Researcher: The target is a rhodanese-related sulfurtransferase: MDGEIGHEELEAILENGTDARVVDIRSPGAYERGHIPGSENVPLQQLVDDIEQFAGAERVVTVCPHGKSSVQAARLIASYEEFSGRAESFGPGLSAWDGPIESGRGEAETAGEGAGAPADEGPDAPF

The starting nanobody, numbered sequentially along its chain, is: QVQLVESGGGLVQAGGSLRLSCAASGSISDDDILGWYRQAPGKQRELVATILFEDITIYADSVKGRFTISRDNAKNTVYLQMNSLKPEDTAVYYCRHIAFRSYDALDYWGQGTQVTVSS

The two are predicted to dock like this:
Amino acid sequence: MDGEIGHEELEAILENGTDARVVDIRSPGAYERGHIPGSENVPLQQLVDDIEQFAGAERVVTVCPHGKSSVQAARLIASYEEFSGRAESFGPGLSAWDGPIESGRGEAETAGEGAGAPADEGPDAPF
Amino acid sequence: QVQLVESGGGLVQAGGSLRLSCAASGSISDDDILGWYRQAPGKQRELVATILFEDITIYADSVKGRFTISRDNAKNTVYLQMNSLKPEDTAVYYCRHIAFRSYDALDYWGQGTQVTVSS
Repeated sequence: MDGEIGHEELEAILENGTDARVVDIRSPGAYERGHIPGSENVPLQQLVDDIEQFAGAERVVTVCPHGKSSVQAARLIASYEEFSGRAESFGPGLSAWDGPIESGRGEAETAGEGAGAPADEGPDAPF
Repeated sequence: QVQLVESGGGLVQAGGSLRLSCAASGSISDDDILGWYRQAPGKQRELVATILFEDITIYADSVKGRFTISRDNAKNTVYLQMNSLKPEDTAVYYCRHIAFRSYDALDYWGQGTQVTVSS
């Protein structure tokens, strides 16, 4: 229930094309400036208010800049009565992620455009 | 179980201020999510302000610069300072507390307090 995963596990999830949802809980702006390819943006406050979107999901991995808020998000998902899967958080956080980054996830395809973690997305970034 | 009791609502003229309080019967920790929501007649309940862990705060655009959320964990209390009030701020205001315990998260709501802003 309260699991954290590291780089190796997250990379394996991304490489194997599993049916796990990688959920980035940062603000839309932070997400658009750079995020893990294949992740979806569900800002934390939206996740709090729309938890039922995770009904029936088998595996969710939450991601934030430093691995702290994502723990709360994973616990919320795990506690949702219509969720019986695995909810985990990426412990190292995006600030420590050294894998691929893509940008413009507002339905735009521009992978590689402005790739890289946004420099202005420190621990106090809005989301 | 845990009870949340809002107070401080009432009738105020536009431009005025009110401070809402939410007293929790249980403890508040730094990891908890705390929030204020409001519901105007005929509308859906909407977020007003929230405190996430590490005291990160988020405000609805309509209240930014006018409202301030804060907490006092020693008193198990959450506050909403509302300045420069407008008639469109009229609503029932609800406190929300998501408490994180060991392997669980518990989502509590208060019963609400009425705020009415007259023009």

Modeller: Nothing here is measured; the structures and outcomes alike come from computational prediction.

Researcher: The first round is p.Phe53Leu in the binder's CDR2, where phenylalanine rests against the target's Lys68 and Gln72. Is it worth pursuing for binding?

Modeller: Yes, it is predicted to bind better and becomes the current lead. Leucine keeps the Lys68 contact, though not the one with Gln72. A smaller nonpolar side chain may fit more easily, but the contacts alone don't explain the gain.

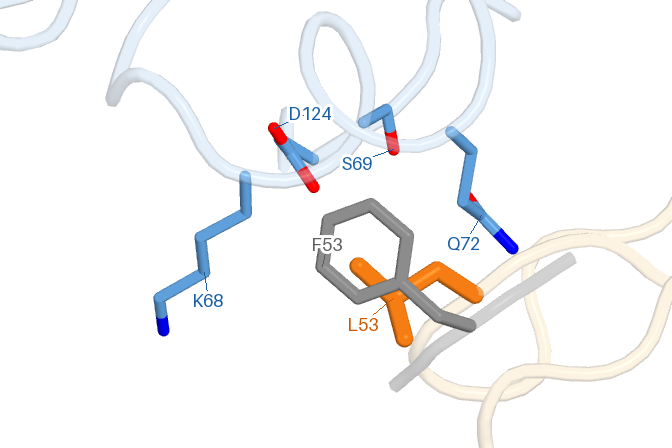
The p.Phe53Leu site, with the old side chain gray, the new one orange, and target Lys68, Ser69, Gln72 and Asp124 blue. Each close-up shows one of several predicted models, with close polar atoms joined by dashes; a bond that most other predictions lack is treated as absent in the text.

Researcher: That leucine lies against target Lys68. If p.Leu53Glu were made, would binding suffer?

Modeller: Yes, predicted binding suffers badly, and no reliable pose emerges. Glutamate might seem a natural partner for lysine, but this spot probably favors nonpolar packing, and stripping water from a charge is costly.

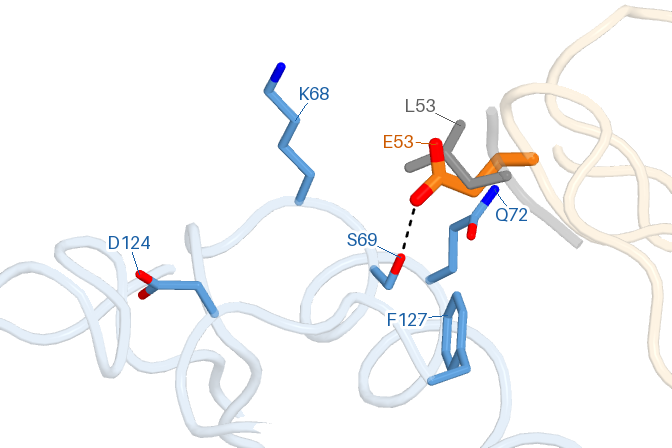
The p.Leu53Glu site beside target Lys68, Ser69, Gln72, Asp124 and Phe127.

Researcher: In CDR3, Phe100 packs against the target's helical Gln72, Arg75 and Leu76. Should I expect p.Phe100Asn to boost binding?

Modeller: No, expect a steep decline. The binder can't be placed with confidence. A small polar amide presumably cannot cover the helix as the broad ring does.

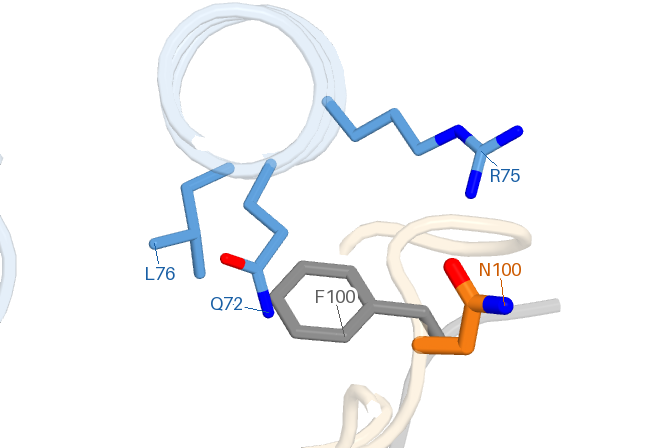
The p.Phe100Asn variant laid onto the earlier pose, with target Gln72, Arg75 and Leu76.

Researcher: Tyr103, also in CDR3, forms a backbone-to-backbone hydrogen bond with target Met1. Suppose someone swapped in p.Tyr103Thr. Would that be an upgrade?

Modeller: No, more of a wash in the prediction, so tyrosine stays. Threonine only grazes target Ser79, suggesting that neither the ring nor the Met1 bond contributes much.

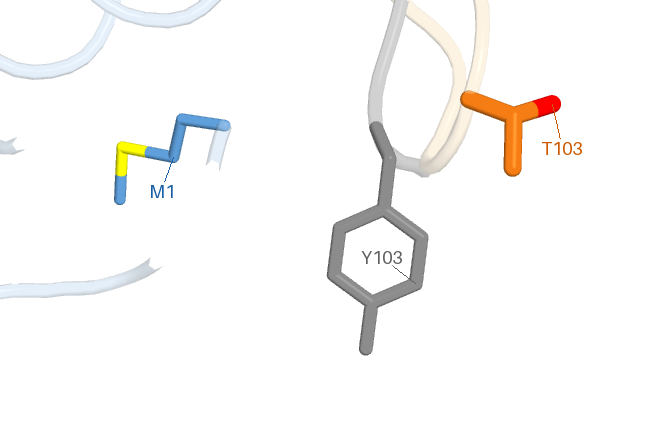
The p.Tyr103Thr site with target Met1.

Researcher: Leu52 in CDR2 sits against target Leu44. Quick sanity check on p.Leu52Gly: gain, loss, or wash?

Modeller: A large predicted loss, with no trustworthy pose. Glycine removes the side chain that makes this hydrophobic contact and may also loosen the loop.

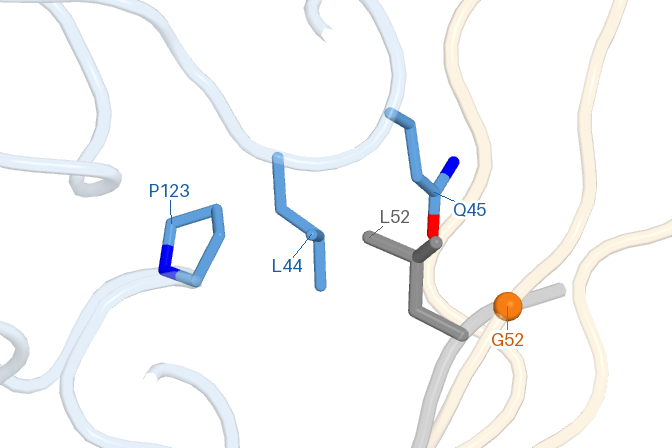
The p.Leu52Gly site with target Leu44, Gln45 and Pro123.

Researcher: At that same contact with target Leu44, would the p.Leu52Trp variant bind less well than the current lead?

Modeller: Yes, far less well by prediction, and its placement is uncertain too. Tryptophan is hydrophobic but probably too bulky. Together with glycine, it suggests a space that needs filling but has limited room.

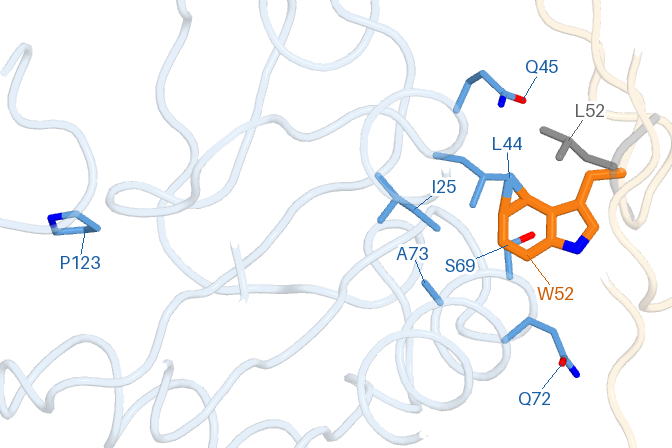
The p.Leu52Trp site amid target residues including Leu44, Gln45, Ser69 and Gln72.

Researcher: Back at the binder ring covering target Gln72, Arg75 and Leu76, is p.Phe100Leu worth pursuing?

Modeller: No, it is predicted to bind far worse, without a dependable pose. Since leucine fails as asparagine does, being nonpolar seems insufficient; the ring's size and flat face probably matter.

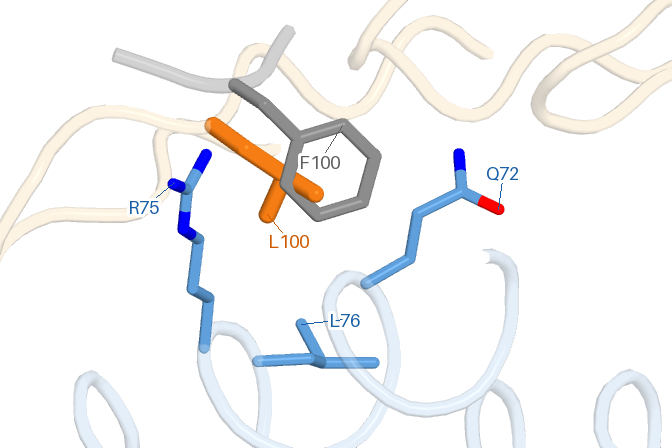
The p.Phe100Leu site with target Gln72, Arg75 and Leu76.

Researcher: Pairing p.Phe100Leu with p.Tyr103Gly changes both that helix contact and the residue whose backbone bonds to target Met1. Would binding suffer?

Modeller: Yes, modelled binding suffers greatly, and no convincing complex forms. The leucine substitution is already damaging alone, so all I can say of glycine is that it brings no rescue.

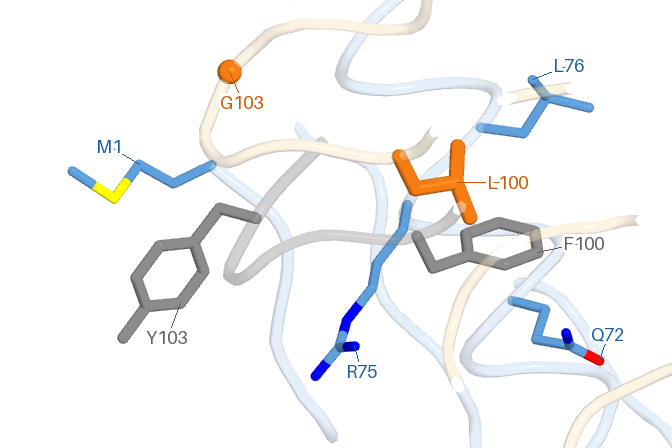
The p.Phe100Leu and p.Tyr103Gly sites with target Met1, Gln72, Arg75 and Leu76.

Researcher: Asp32 in CDR1 only brushes target Gln72. Should I expect p.Asp32Phe to boost binding?

Modeller: No, expect a sharp decline, with the binder's position unresolved. So faint a contact doesn't explain this. The ring may crowd its neighbors, or aspartate may help shape the loop.

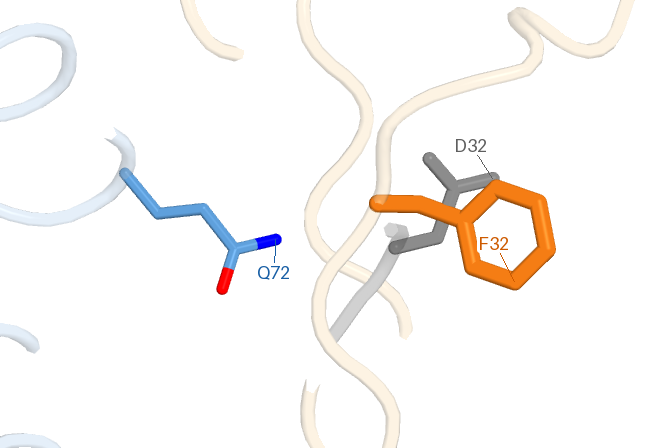
The p.Asp32Phe site with target Gln72.

Researcher: Suppose someone swapped in p.Leu52Ile, where the binder's leucine meets target Leu44. An upgrade?

Modeller: No, a predicted downgrade, though milder than glycine or tryptophan. Isoleucine packs against target Phe127 instead, and binder Leu53 loses its contact with target Lys68. The two side chains are equal in size but branch differently, so shape appears to count too.

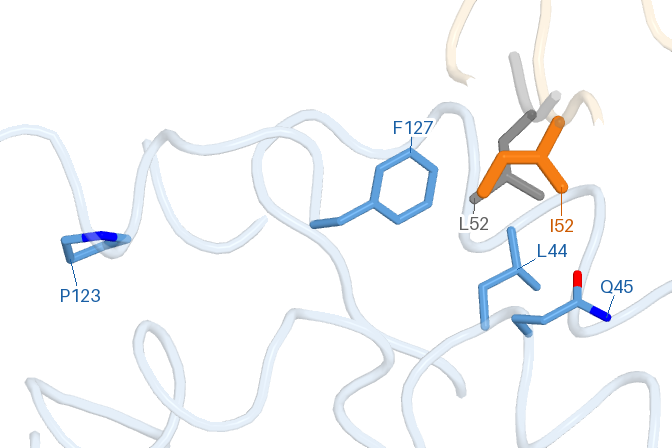
The p.Leu52Ile site with target Leu44, Gln45, Pro123 and Phe127.

Researcher: This round combines p.Asp32Thr, at the faint contact with target Gln72, and p.Phe100Ser, at the ring on target Gln72, Arg75 and Leu76. Gain, loss, or wash?

Modeller: A heavy computed loss. The pose shifts, with threonine just brushing Gln72 and serine just brushing Arg75. Binder Leu53 gains a backbone hydrogen bond to Gln72, and binder Ile58 meets target Leu44. However, binder Tyr37 and Thr50 lose their hydrogen bonds to target Gln45, and Thr50 its packing there. Losing the ring is a plausible cause, though neither substitution is tested alone.

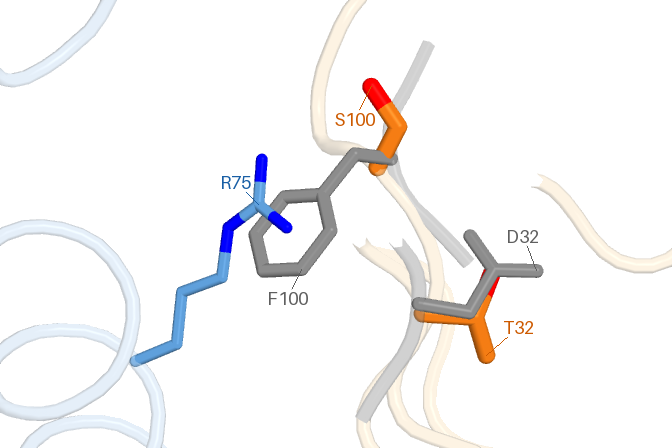
The p.Asp32Thr and p.Phe100Ser sites with target Arg75, the old binder laid onto the new pose.

Researcher: Asp31 in CDR1 makes a backbone hydrogen bond to target Gln72. Would p.Asp31Asn bind less well than the current lead?

Modeller: No, it is predicted to bind about as well, and aspartate stays. Asparagine keeps the same bond, which presumably has little need for the side chain's charge.

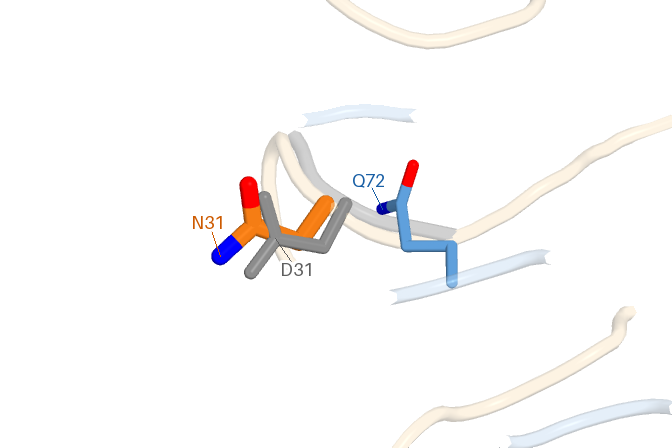
The p.Asp31Asn site with target Gln72.

Researcher: Arg96 in CDR3 forms a salt bridge with target Asp49. Is p.Arg96Gln worth pursuing?

Modeller: No, its predicted binding is far worse, and no pose is credible. Shorter, neutral glutamine cannot supply the charge pairing, which likely anchors the binder.

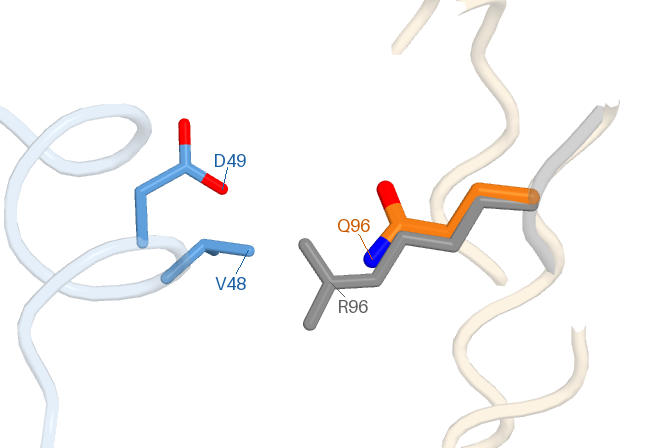
The p.Arg96Gln variant laid onto the earlier pose, with target Val48 and Asp49.

Researcher: Ile33 in CDR1 lightly touches target Val48, Gln72 and Leu76. If p.Ile33Tyr were made, would binding suffer?

Modeller: Yes, severely in the prediction, which finds no secure placement. Light contact need not mean spare room: a long ring with a polar tip may not fit beside this largely nonpolar patch.

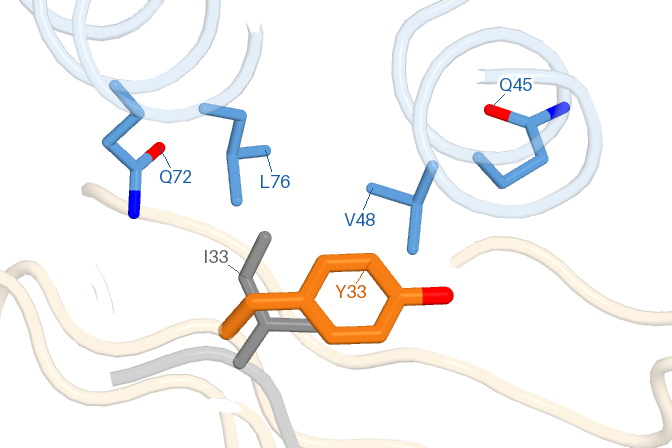
The p.Ile33Tyr site with target Gln45, Val48, Gln72 and Leu76.

Researcher: Ala105 in CDR3 only just reaches target Leu76 and Ser79. Should I expect p.Ala105Val to boost binding?

Modeller: Yes, a large boost is predicted, and it joins p.Phe53Leu in the current lead. Valine packs against target Arg75 and Ser79, while binder Asp104 gains a backbone hydrogen bond to Arg75. The added methyl groups probably fill a gap and settle the loop against the helix.

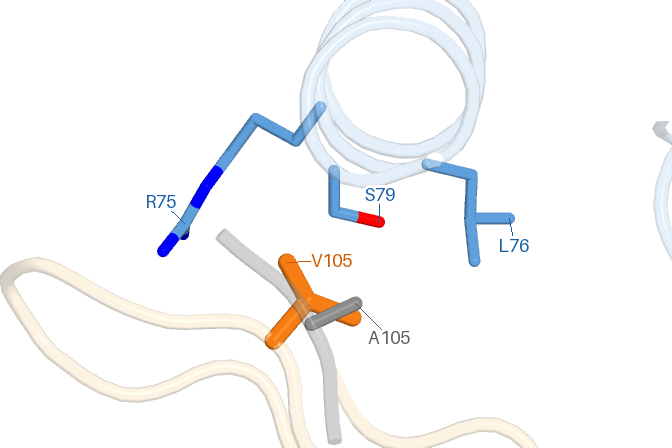
The p.Ala105Val site with target Arg75, Leu76 and Ser79.

Researcher: In CDR2, Leu53 now contacts target Lys68, Ser69 and Gln72, while Ile56 has no consistent partner. Suppose someone swapped in p.Leu53Pro and p.Ile56Tyr together. Would that be an upgrade?

Modeller: Yes, a predicted upgrade, and both enter the current lead. The pose shifts: proline meets target Leu44 and Gln72, and tyrosine lies against Pro126 and Phe127 in a target loop. Binder Leu52 and Ile58 also gain contact with Phe127. Proline may stiffen CDR2 while tyrosine offers the target's rings a flat surface, but neither can be credited separately.

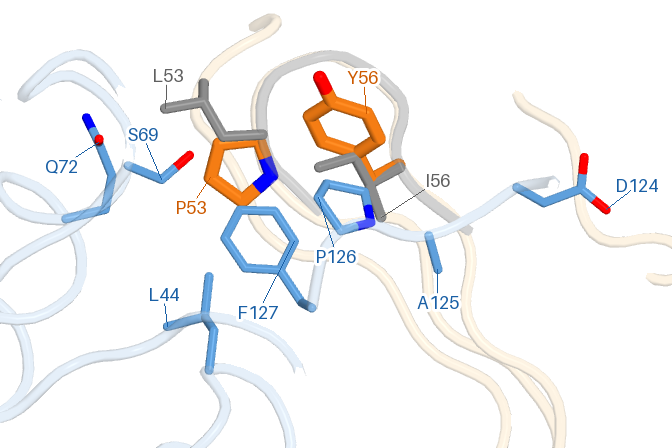
The p.Leu53Pro and p.Ile56Tyr sites with target residues including Leu44, Gln72, Pro126 and Phe127, the old binder laid onto the new pose.

Researcher: Which design is best overall?

Modeller: The one carrying p.Phe53Pro, p.Ile56Tyr and p.Ala105Val relative to the start. It is predicted to bind far better than the starting nanobody, with a confidently modelled interface. Its sequence is: QVQLVESGGGLVQAGGSLRLSCAASGSISDDDILGWYRQAPGKQRELVATILPEDYTIYADSVKGRFTISRDNAKNTVYLQMNSLKPEDTAVYYCRHIAFRSYDVLDYWGQGTQVTVSS

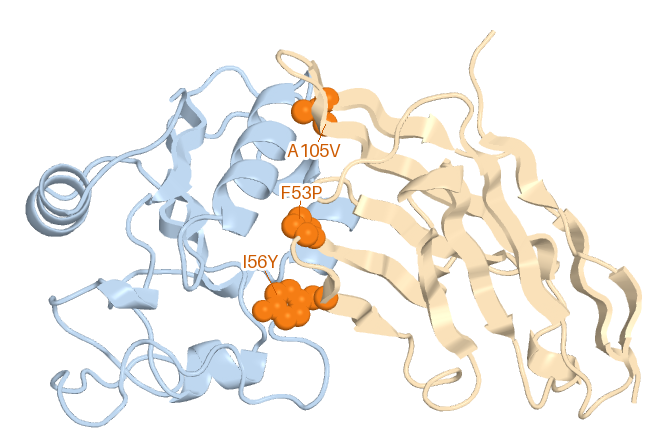
The whole final complex, with the target pale blue, the binder pale orange, and side chains that differ from the start as orange spheres.

Researcher: What does this target want from a binder?

Modeller: The predictions favor a polar anchor with closely fitted packing around it. Binder Arg96 supplies a positive charge for target Asp49, binder Tyr37 hydrogen-bonds to target Gln45 and Asp49, and binder Thr50 also bonds to Gln45.

Along the target helix bearing Gln72, Arg75 and Ser79, they favor phenylalanine at binder position 100 and a compact, branched valine at 105. Toward target Leu44, Pro126 and Phe127, they favor leucine at binder position 52 and a modest nonpolar residue at 53, best as proline paired with tyrosine at 56. Binder positions 31 and 103 tolerate the polar replacements tried, without benefit.

In the binder, the predictions argue against neutralizing Arg96, removing the ring at 100, resizing or rebranching Leu52, placing a negative charge at 53, or putting bulky aromatics at 32 and 33.